The starting design is a 63-residue minibinder whose two helices lie against a universal stress protein from Nitrosopumilales.

Target sequence: MVITTKKILVPLDGSKNALRGLDMAIHIARQSHGTITALSVKSVPGIYALHPLGFLDFNSMTEIKKLLDEAKLRAAKRGIQLTGKTIAGDPGYDIARFANNSKNGIDLVVIGARGRSPAKEFILGSVSNYVVHKSKKPVLVVK

Starting binder: MAINIEGLKPSELREFKEEILELLKNNLEEAEGDPEARREYIEYIAEVMEAFDKQFEKAEKKQ

Predicted starting complex, target first:
Amino acid sequence: MVITTKKILVPLDGSKNALRGLDMAIHIARQSHGTITALSVKSVPGIYALHPLGFLDFNSMTEIKKLLDEAKLRAAKRGIQLTGKTIAGDPGYDIARFANNSKNGIDLVVIGARGRSPAKEFILGSVSNYVVHKSKKPVLVVK
Amino acid sequence: MAINIEGLKPSELREFKEEILELLKNNLEEAEGDPEARREYIEYIAEVMEAFDKQFEKAEKKQ
């Protein structure tokens, strides 16, 4: 029997929706004996993706580091290893690309939904919607 | 593109350099299958390292 790899990708942007995604991913990882990769994508215009330093500043990078450190602690408190990564690019595109890259070994994407209202017509934000459509891996959207 | 790292204290420069290089390394890893993008990232990383080294020299002399 082949044991399914349980590496879970959790995109993080500091929102409450992303935190709910993280909590769900921790719950799943506890059941599967899995690990989490938390990915923060620092948004830069596509033309500058190869040379992003002009769009990066010390304060924003420090806040991303704090976000990932807090996520690592939150997972560790529940016995789950979390590895944080930051890349520069386009959030939807690069989350999907990260998940689809076989070298990353991602089995599942857990992403927070973003609604514009309680109305059901806006249950996904633009990033989560793009990831759902472009990911080759299963995607769990957490409301 | 000009690097906006002027005015940072030595400790801030060290932290920012670590974060930027880790970010660029991650982007380089995700550029698998795109040799031209990987080459441009490698060249850019070298430019970034040189820019930080020059800025460290400036920051130390102002102490």
């Amino acid at each position: 029997m082949v044991i399914t790899t349980k590496k879970i990708l959790v995109p993080l942007d500091g929102s409450k929706n992303a935190l709910r995604g993280l909590d769900m991913a921790i719950h799943i990882a506890r059941q599967s004996h899995g690990t989490i990769t938390a990915l923060s994508v620092k948004s830069v215009p596509g033309i500058y993706a190869l040379h992003p330093l002009g769009f990066l500043d010390f304060n924003s990078m420090t806040e991303i580091k704090k976000l990932l450190d807090e996520a690592k602690l939150r997972a560790a408190k529940r016995g789950i290893q979390l590895t944080g990564k930051t890349i520069a690019g386009d959030p939807g595109y690069d989350i999907a690309r990260f998940a689809n890259n076989s070298k990353n070994g991602i089995d599942l994407v857990v992403i927070g939904a973003r609604g514009r209202s309680p109305a059901k017509e806006f249950i996904l934000g633009s990033v989560s919607n793009y990831v759902v459509h472009k990911s080759k891996k299963p995607v769990l959207v957490v409301k | 593109m000009a690097i906006n790292i002027e005015g940072l204290k030595p400790s801030e420069l060290r932290e920012f350099k670590e974060e930027i290089l880790e970010l660029l390394k991650n982007n380089l890893e995700e550029a698998e299958g795109d040799p031209e993008a990987r080459r441009e990232y490698i060249e850019y990383i070298a430019e970034v390292m040189e820019a930080f080294d020059k800025q460290f020299e400036k920051a130390e002399k102002k102490q």

The binder's first helix covers most of the site. Its Phe16 rests against target Asp57, Phe58 and Met61, its Leu23 reaches the target strand at Thr86 to Ala88, and its Asn26 and Asn27 hydrogen-bond to that strand's backbone. The second helix follows target Ala49 to Leu53. All structures and binding changes here are computational predictions, not experimental observations.

## Variant 1

L8Q/L24E is predicted to weaken binding greatly. In the starting design, loop residue Leu8 touches target Phe58 and first-helix Leu24 touches target Pro52. Polar replacements probably suit these nonpolar partners poorly, but the variant cannot be placed reliably.

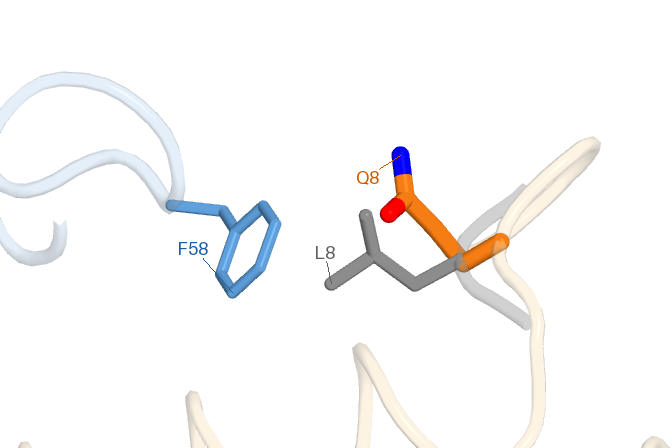
L8Q beside target Phe58, overlaid on the earlier pose, with the old side chain gray, the new one orange and the target blue. Throughout, dashed lines are the polar contacts of just the one model drawn; the discussion ignores those that don't recur across predictions.

## Variant 2

M1Q/F16Q also sharply weakens predicted binding. The binder's first residue remains peripheral, while Gln16 keeps target Phe58 but loses Asp57 and Met61. The binder shifts, and its Leu8 and Glu12 leave Phe58, suggesting that the phenyl ring helps seat this end of the helix.

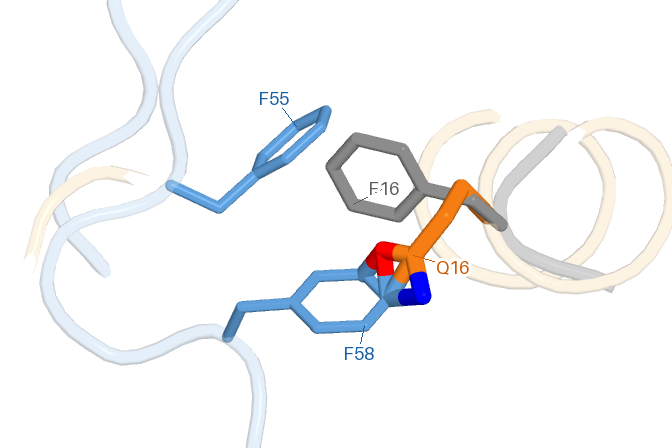
F16Q with target Phe55 and Phe58, the old binder overlaid on the new pose.

## Variant 3

With N26D/E29Q/Y41F, binding is predicted to be much weaker. Originally, Asn26 and Tyr41 hydrogen-bond to the target backbone at Thr86 and Ala49, and Glu29 pairs with target Lys85. The substitutions remove hydrogen-bond donors and that pairing charge, but no dependable pose emerges to show which loss matters.

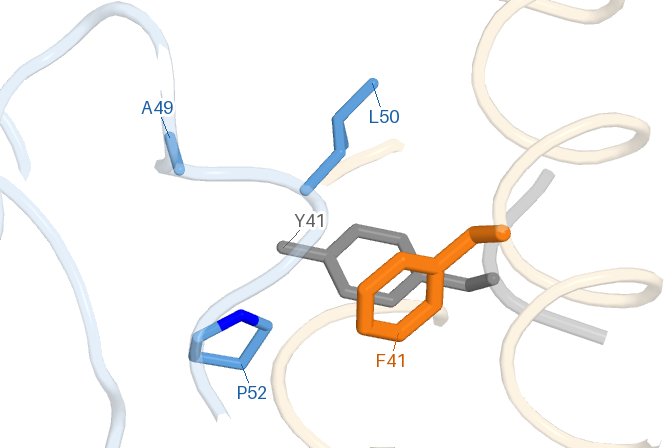
Y41F with target Ala49, Leu50 and Pro52.

## Variant 4

E12L/E19Y/Y44L is predicted to weaken binding. Leu12 retains target Phe58, and Tyr19 keeps target Met61 while exchanging Lys65 for Ile64. On the second helix, Leu44 holds target Pro52 but gives up the tyrosine's contacts with His51 and Leu53, including a backbone hydrogen bond. The cost could arise on either helix.

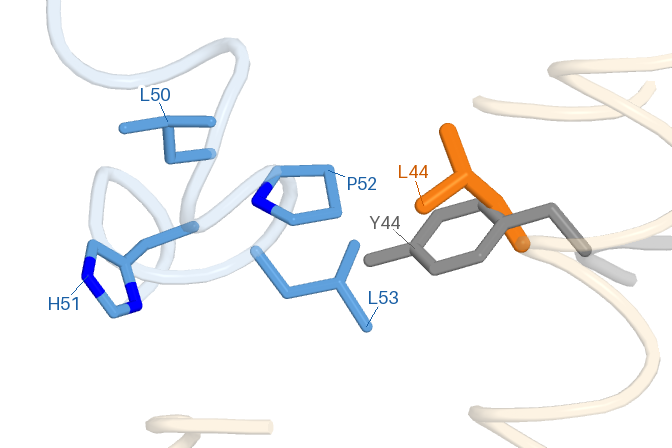
Y44L with target Leu50, His51, Pro52 and Leu53.

## Variant 5

Predicted binding falls steeply with L8V/F16W/L24A. The leucines facing target Phe58 and Pro52 shrink, while the ring against target Phe58 and Met61 grows. The resulting pose is uncertain, but staying hydrophobic appears insufficient, so shape probably matters too.

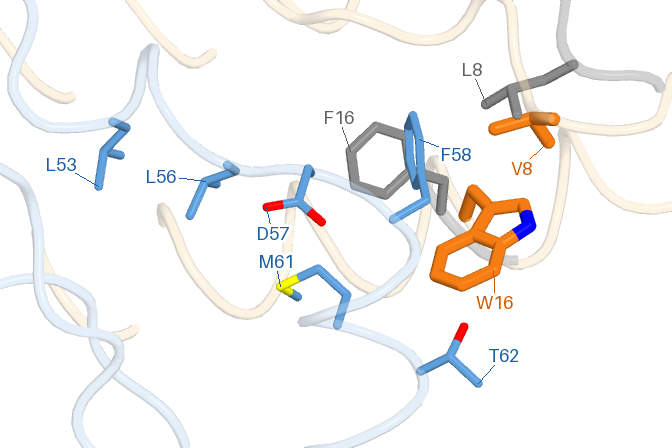
F16W and L8V with target Leu53, Leu56, Asp57, Phe58, Met61 and Thr62.

## Variant 6

F16Q/E32R/A37S is predicted to weaken binding severely, and yields no reliable pose. The binder loses its Phe16 ring again, and loop residue Glu32, formerly paired with target Lys103, turns positive. Either seems a likelier cause than the change at Ala37, which only grazes target Leu50.

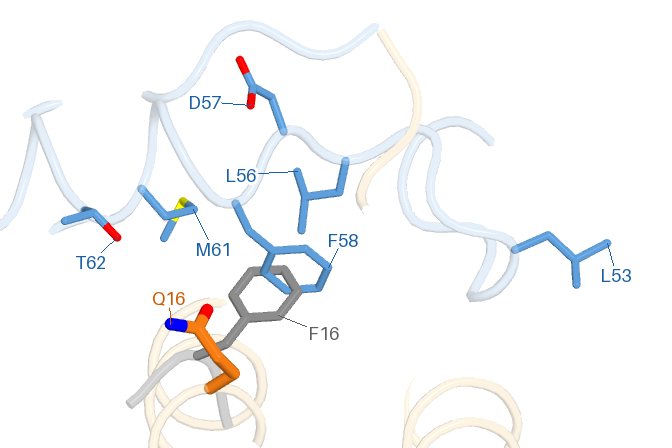
F16Q with target Leu53, Leu56, Asp57, Phe58, Met61 and Thr62.

## Variant 7

L24K/E29A/E32Y brings a large predicted loss of binding. It puts a charge where leucine meets target Pro52 and removes the acidic partners of target Lys85 and Lys103. A more positive binder may be unwelcome beside those lysines, though its placement is too uncertain to tell.

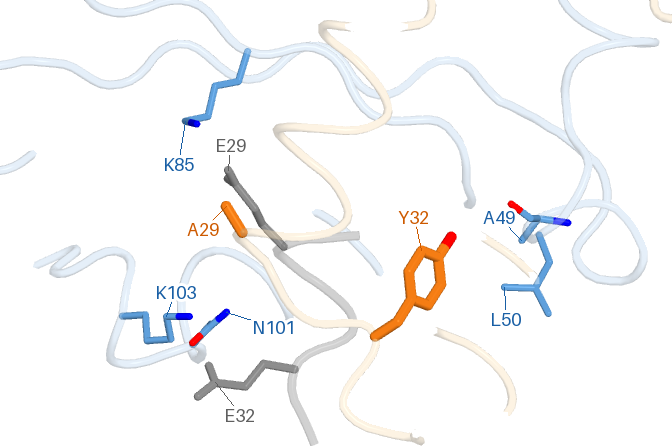
E32Y and E29A overlaid on the earlier pose, with target Ala49, Leu50, Lys85, Asn101 and Lys103.

## Variant 8

L24I/E32Q is predicted to weaken binding. Ile24 loses the leucine's contact with target Pro52, and Gln32 stays against target Lys103 without the salt bridge. Binder Tyr41 also loses its hydrogen bond to target Ala49. Even conservative changes in branching and charge can apparently loosen the fit.

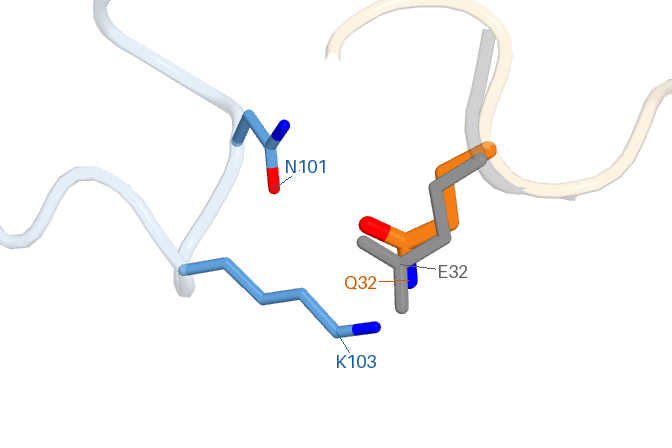
E32Q with target Asn101 and Lys103.

## Variant 9

For I3V/F16H/E32N, the prediction is weaker binding. In the binder's opening loop, Val3 leaves target Leu53. His16 retains only target Phe58, and Asn32 trades the Lys103 salt bridge for a backbone hydrogen bond to target Asn101. The binder shifts, perhaps because a smaller, polar ring cannot stand in for phenylalanine.

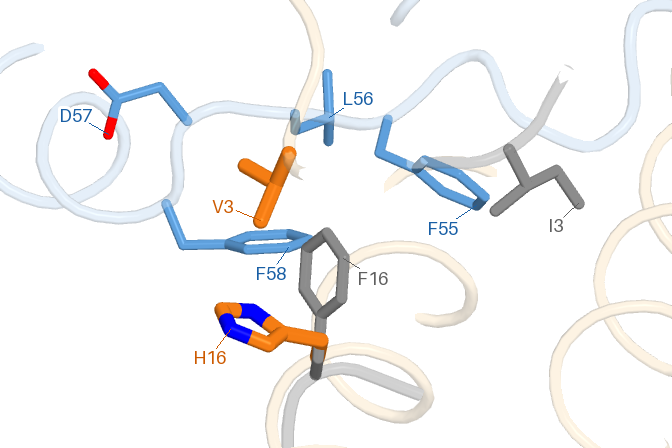
F16H and I3V with target Phe55, Leu56, Asp57 and Phe58, the old binder overlaid on the new pose.

## Variant 10

F16K/Y44V/V48W is predicted to weaken binding greatly. Lys16 loses target Asp57 and Met61. In a shifted pose, Val44 and Trp48 abandon target Leu53, the valine for Gly46 and Ile47 and the tryptophan for Pro45 and Pro52. The lost ring at 16 and added bulk at 48 may both displace the binder.

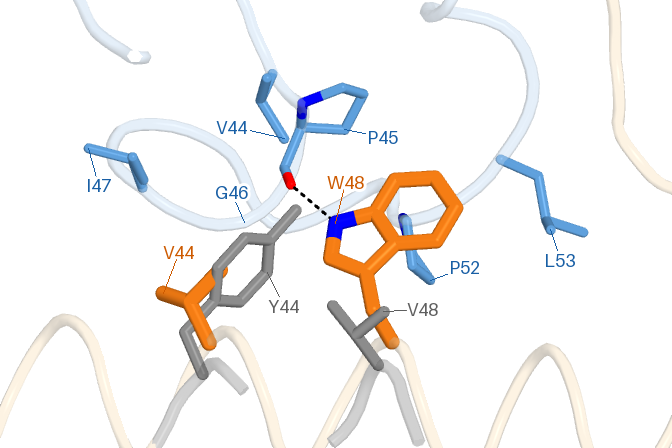
Y44V and V48W with target Pro45, Gly46, Ile47, Pro52 and Leu53, the old binder overlaid on the new pose.

## Variant 11

L8A/E15T/E30Q leaves predicted binding essentially unchanged. Ala8 still reaches target Phe58, though Thr15 does not. Gln30 keeps target Phe98, Asn101 and Asn104 and adds a backbone hydrogen bond to Arg97, while binder Glu29 loses its salt bridge. Gains and losses may cancel, and the starting design remains the current lead.

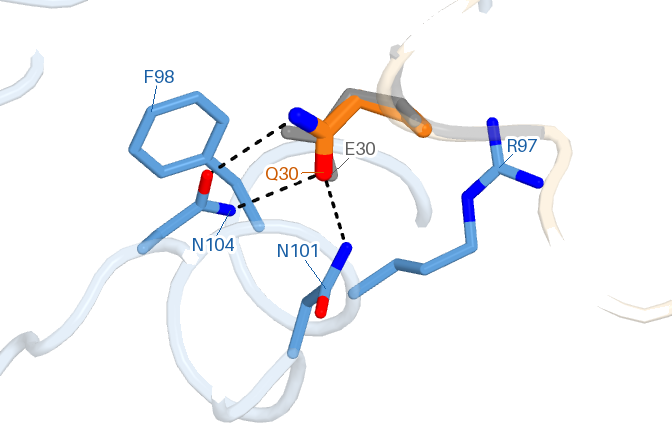
E30Q with target Arg97, Phe98, Asn101 and Asn104.

## Variant 12

Y41F/V48A is predicted to strengthen binding and becomes the current lead. Lacking the hydroxyl that bonds to target Ala49, Phe41 moves from target Leu50 to Ile47 and Tyr48. Ala48 only brushes target Leu53, which binder Glu47 now meets, and binder Tyr44 exchanges its hydrogen bond to Leu53 for one to Ile47. Trimming these side chains may let the second helix settle better, but neither substitution is tested alone.

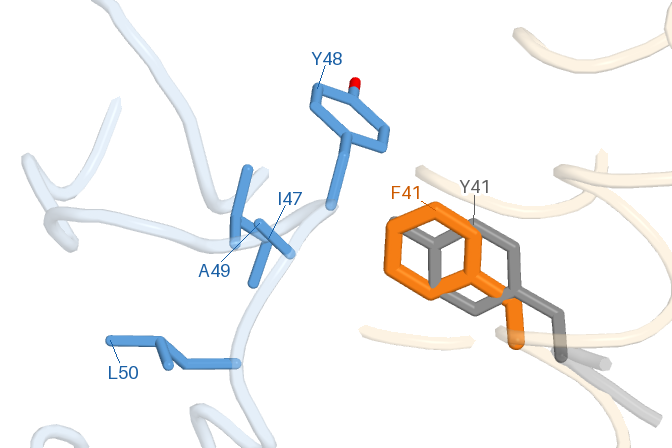
Y41F with target Ile47, Tyr48, Ala49 and Leu50.

## Variant 13

Adding I3L/E30M/Y44S strengthens predicted binding, and all three are carried forward. Leu3 keeps target Leu53. Met30 gives up glutamate's hydrogen bonds to target Asn101 and Asn104 and lies against Ile87, Arg97 and Phe98, a patch that plausibly suits a flexible nonpolar chain. The small Ser44 meets Leu53 instead of target His51 and Pro52, while binder Phe41 returns to target Leu50.

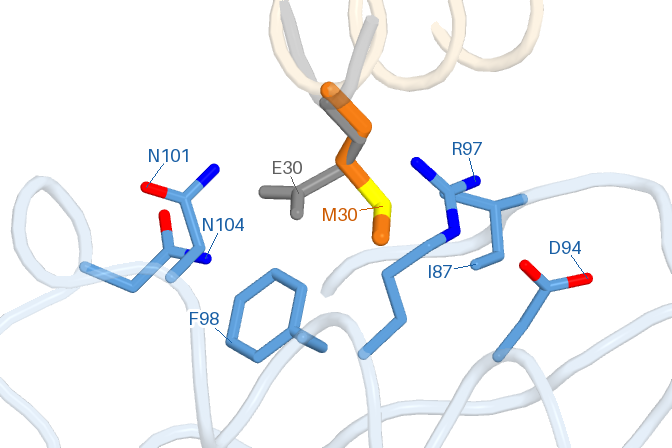
E30M with target Ile87, Asp94, Arg97, Phe98, Asn101 and Asn104.

## Variant 14

Against the current lead, L8F/S44D is predicted to weaken binding. Phe8 touches target Phe58 as leucine does, and Asp44 keeps target Leu53 while gaining a hydrogen bond to His51. These contacts do not explain the loss, though partly burying a carboxylate could be costly.

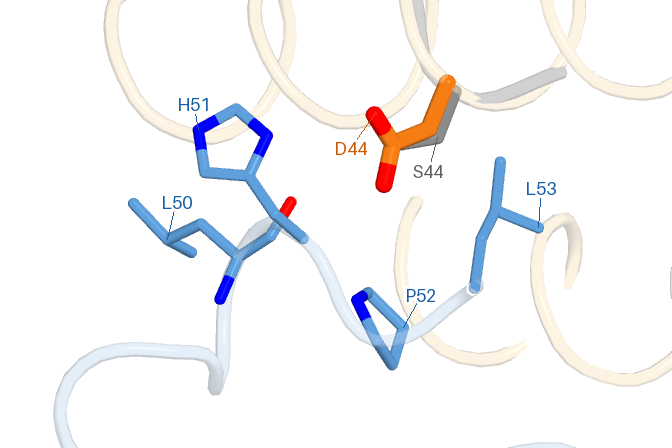
S44D with target Leu50, His51, Pro52 and Leu53.

## Variant 15

M1S/E19L/E40A gives stronger predicted binding and takes over as the current lead. Leu19 keeps target Met61 and Lys65 and adds Thr62. Ala40 retains target Leu50 but loses His51, and Ser1 has no persistent partner. Replacing charged side chains beside methionine and leucine may make the interface easier to bury, although the individual contributions are unresolved.

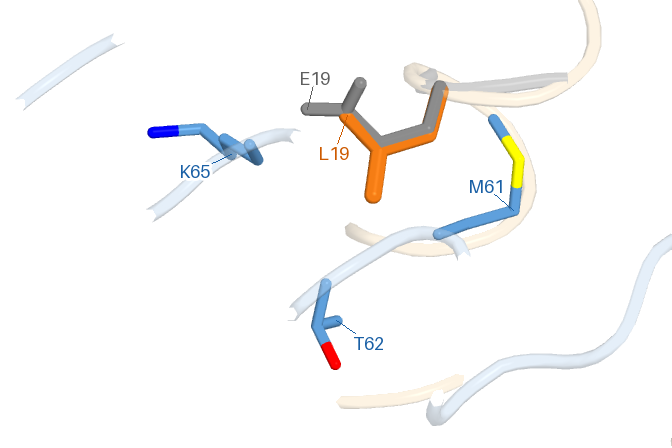
E19L with target Met61, Thr62 and Lys65.

## Variant 16

A2G/E12Q/K62A makes no appreciable difference to predicted binding, so the current lead stands. Gly2 skims target Leu53 and Gly54 as alanine does, and binder position 62 stays off the interface. Gln12 still meets target Phe58, suggesting that this contact needs no charge.

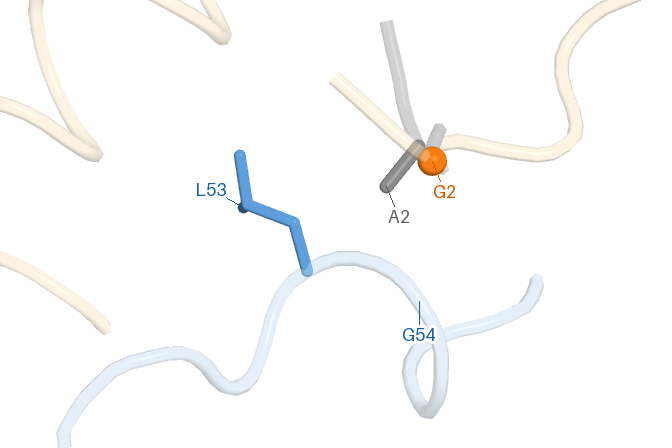
A2G with target Leu53 and Gly54.

## What the target wants

The best design is variant 15, which carries M1S/I3L/E19L/E30M/E40A/Y41F/Y44S/V48A. It has a confidently modelled interface and is predicted to bind far more strongly than the starting design.

Final binder: SALNIEGLKPSELREFKELILELLKNNLEMAEGDPEARRAFIESIAEAMEAFDKQFEKAEKKQ

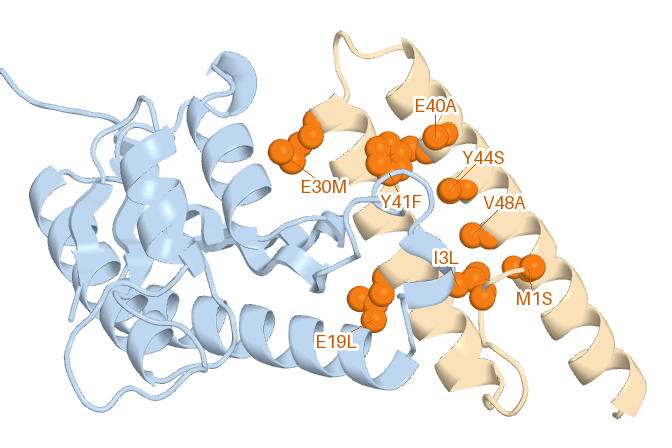
The final complex, with the target pale blue, the binder pale orange and the substituted side chains as orange spheres.

The predictions favor a hydrophobic stripe along the binder's first helix: Phe16 against target Phe58 and Met61, Leu19 beside Met61 and Thr62, Leu23 spanning Leu56 and the strand, and Met30 on Ile87 and Phe98. Polar contacts accompany it, with binder Asn26 and Asn27 bonding to the strand's backbone and an acidic Glu32 pairing with target Lys103. Leu23 and Asn27 are never varied, so their importance rests on contacts alone.

On the second helix, the predictions favor Phe41 with small residues at 40, 44 and 48, facing target Leu50, Pro52 and Leu53. They disfavor variants that replace binder Phe16, Leu24 or Glu32, or that put aspartate at 44 or tryptophan at 48. Because every substitution comes with others, these preferences are best read as combinations.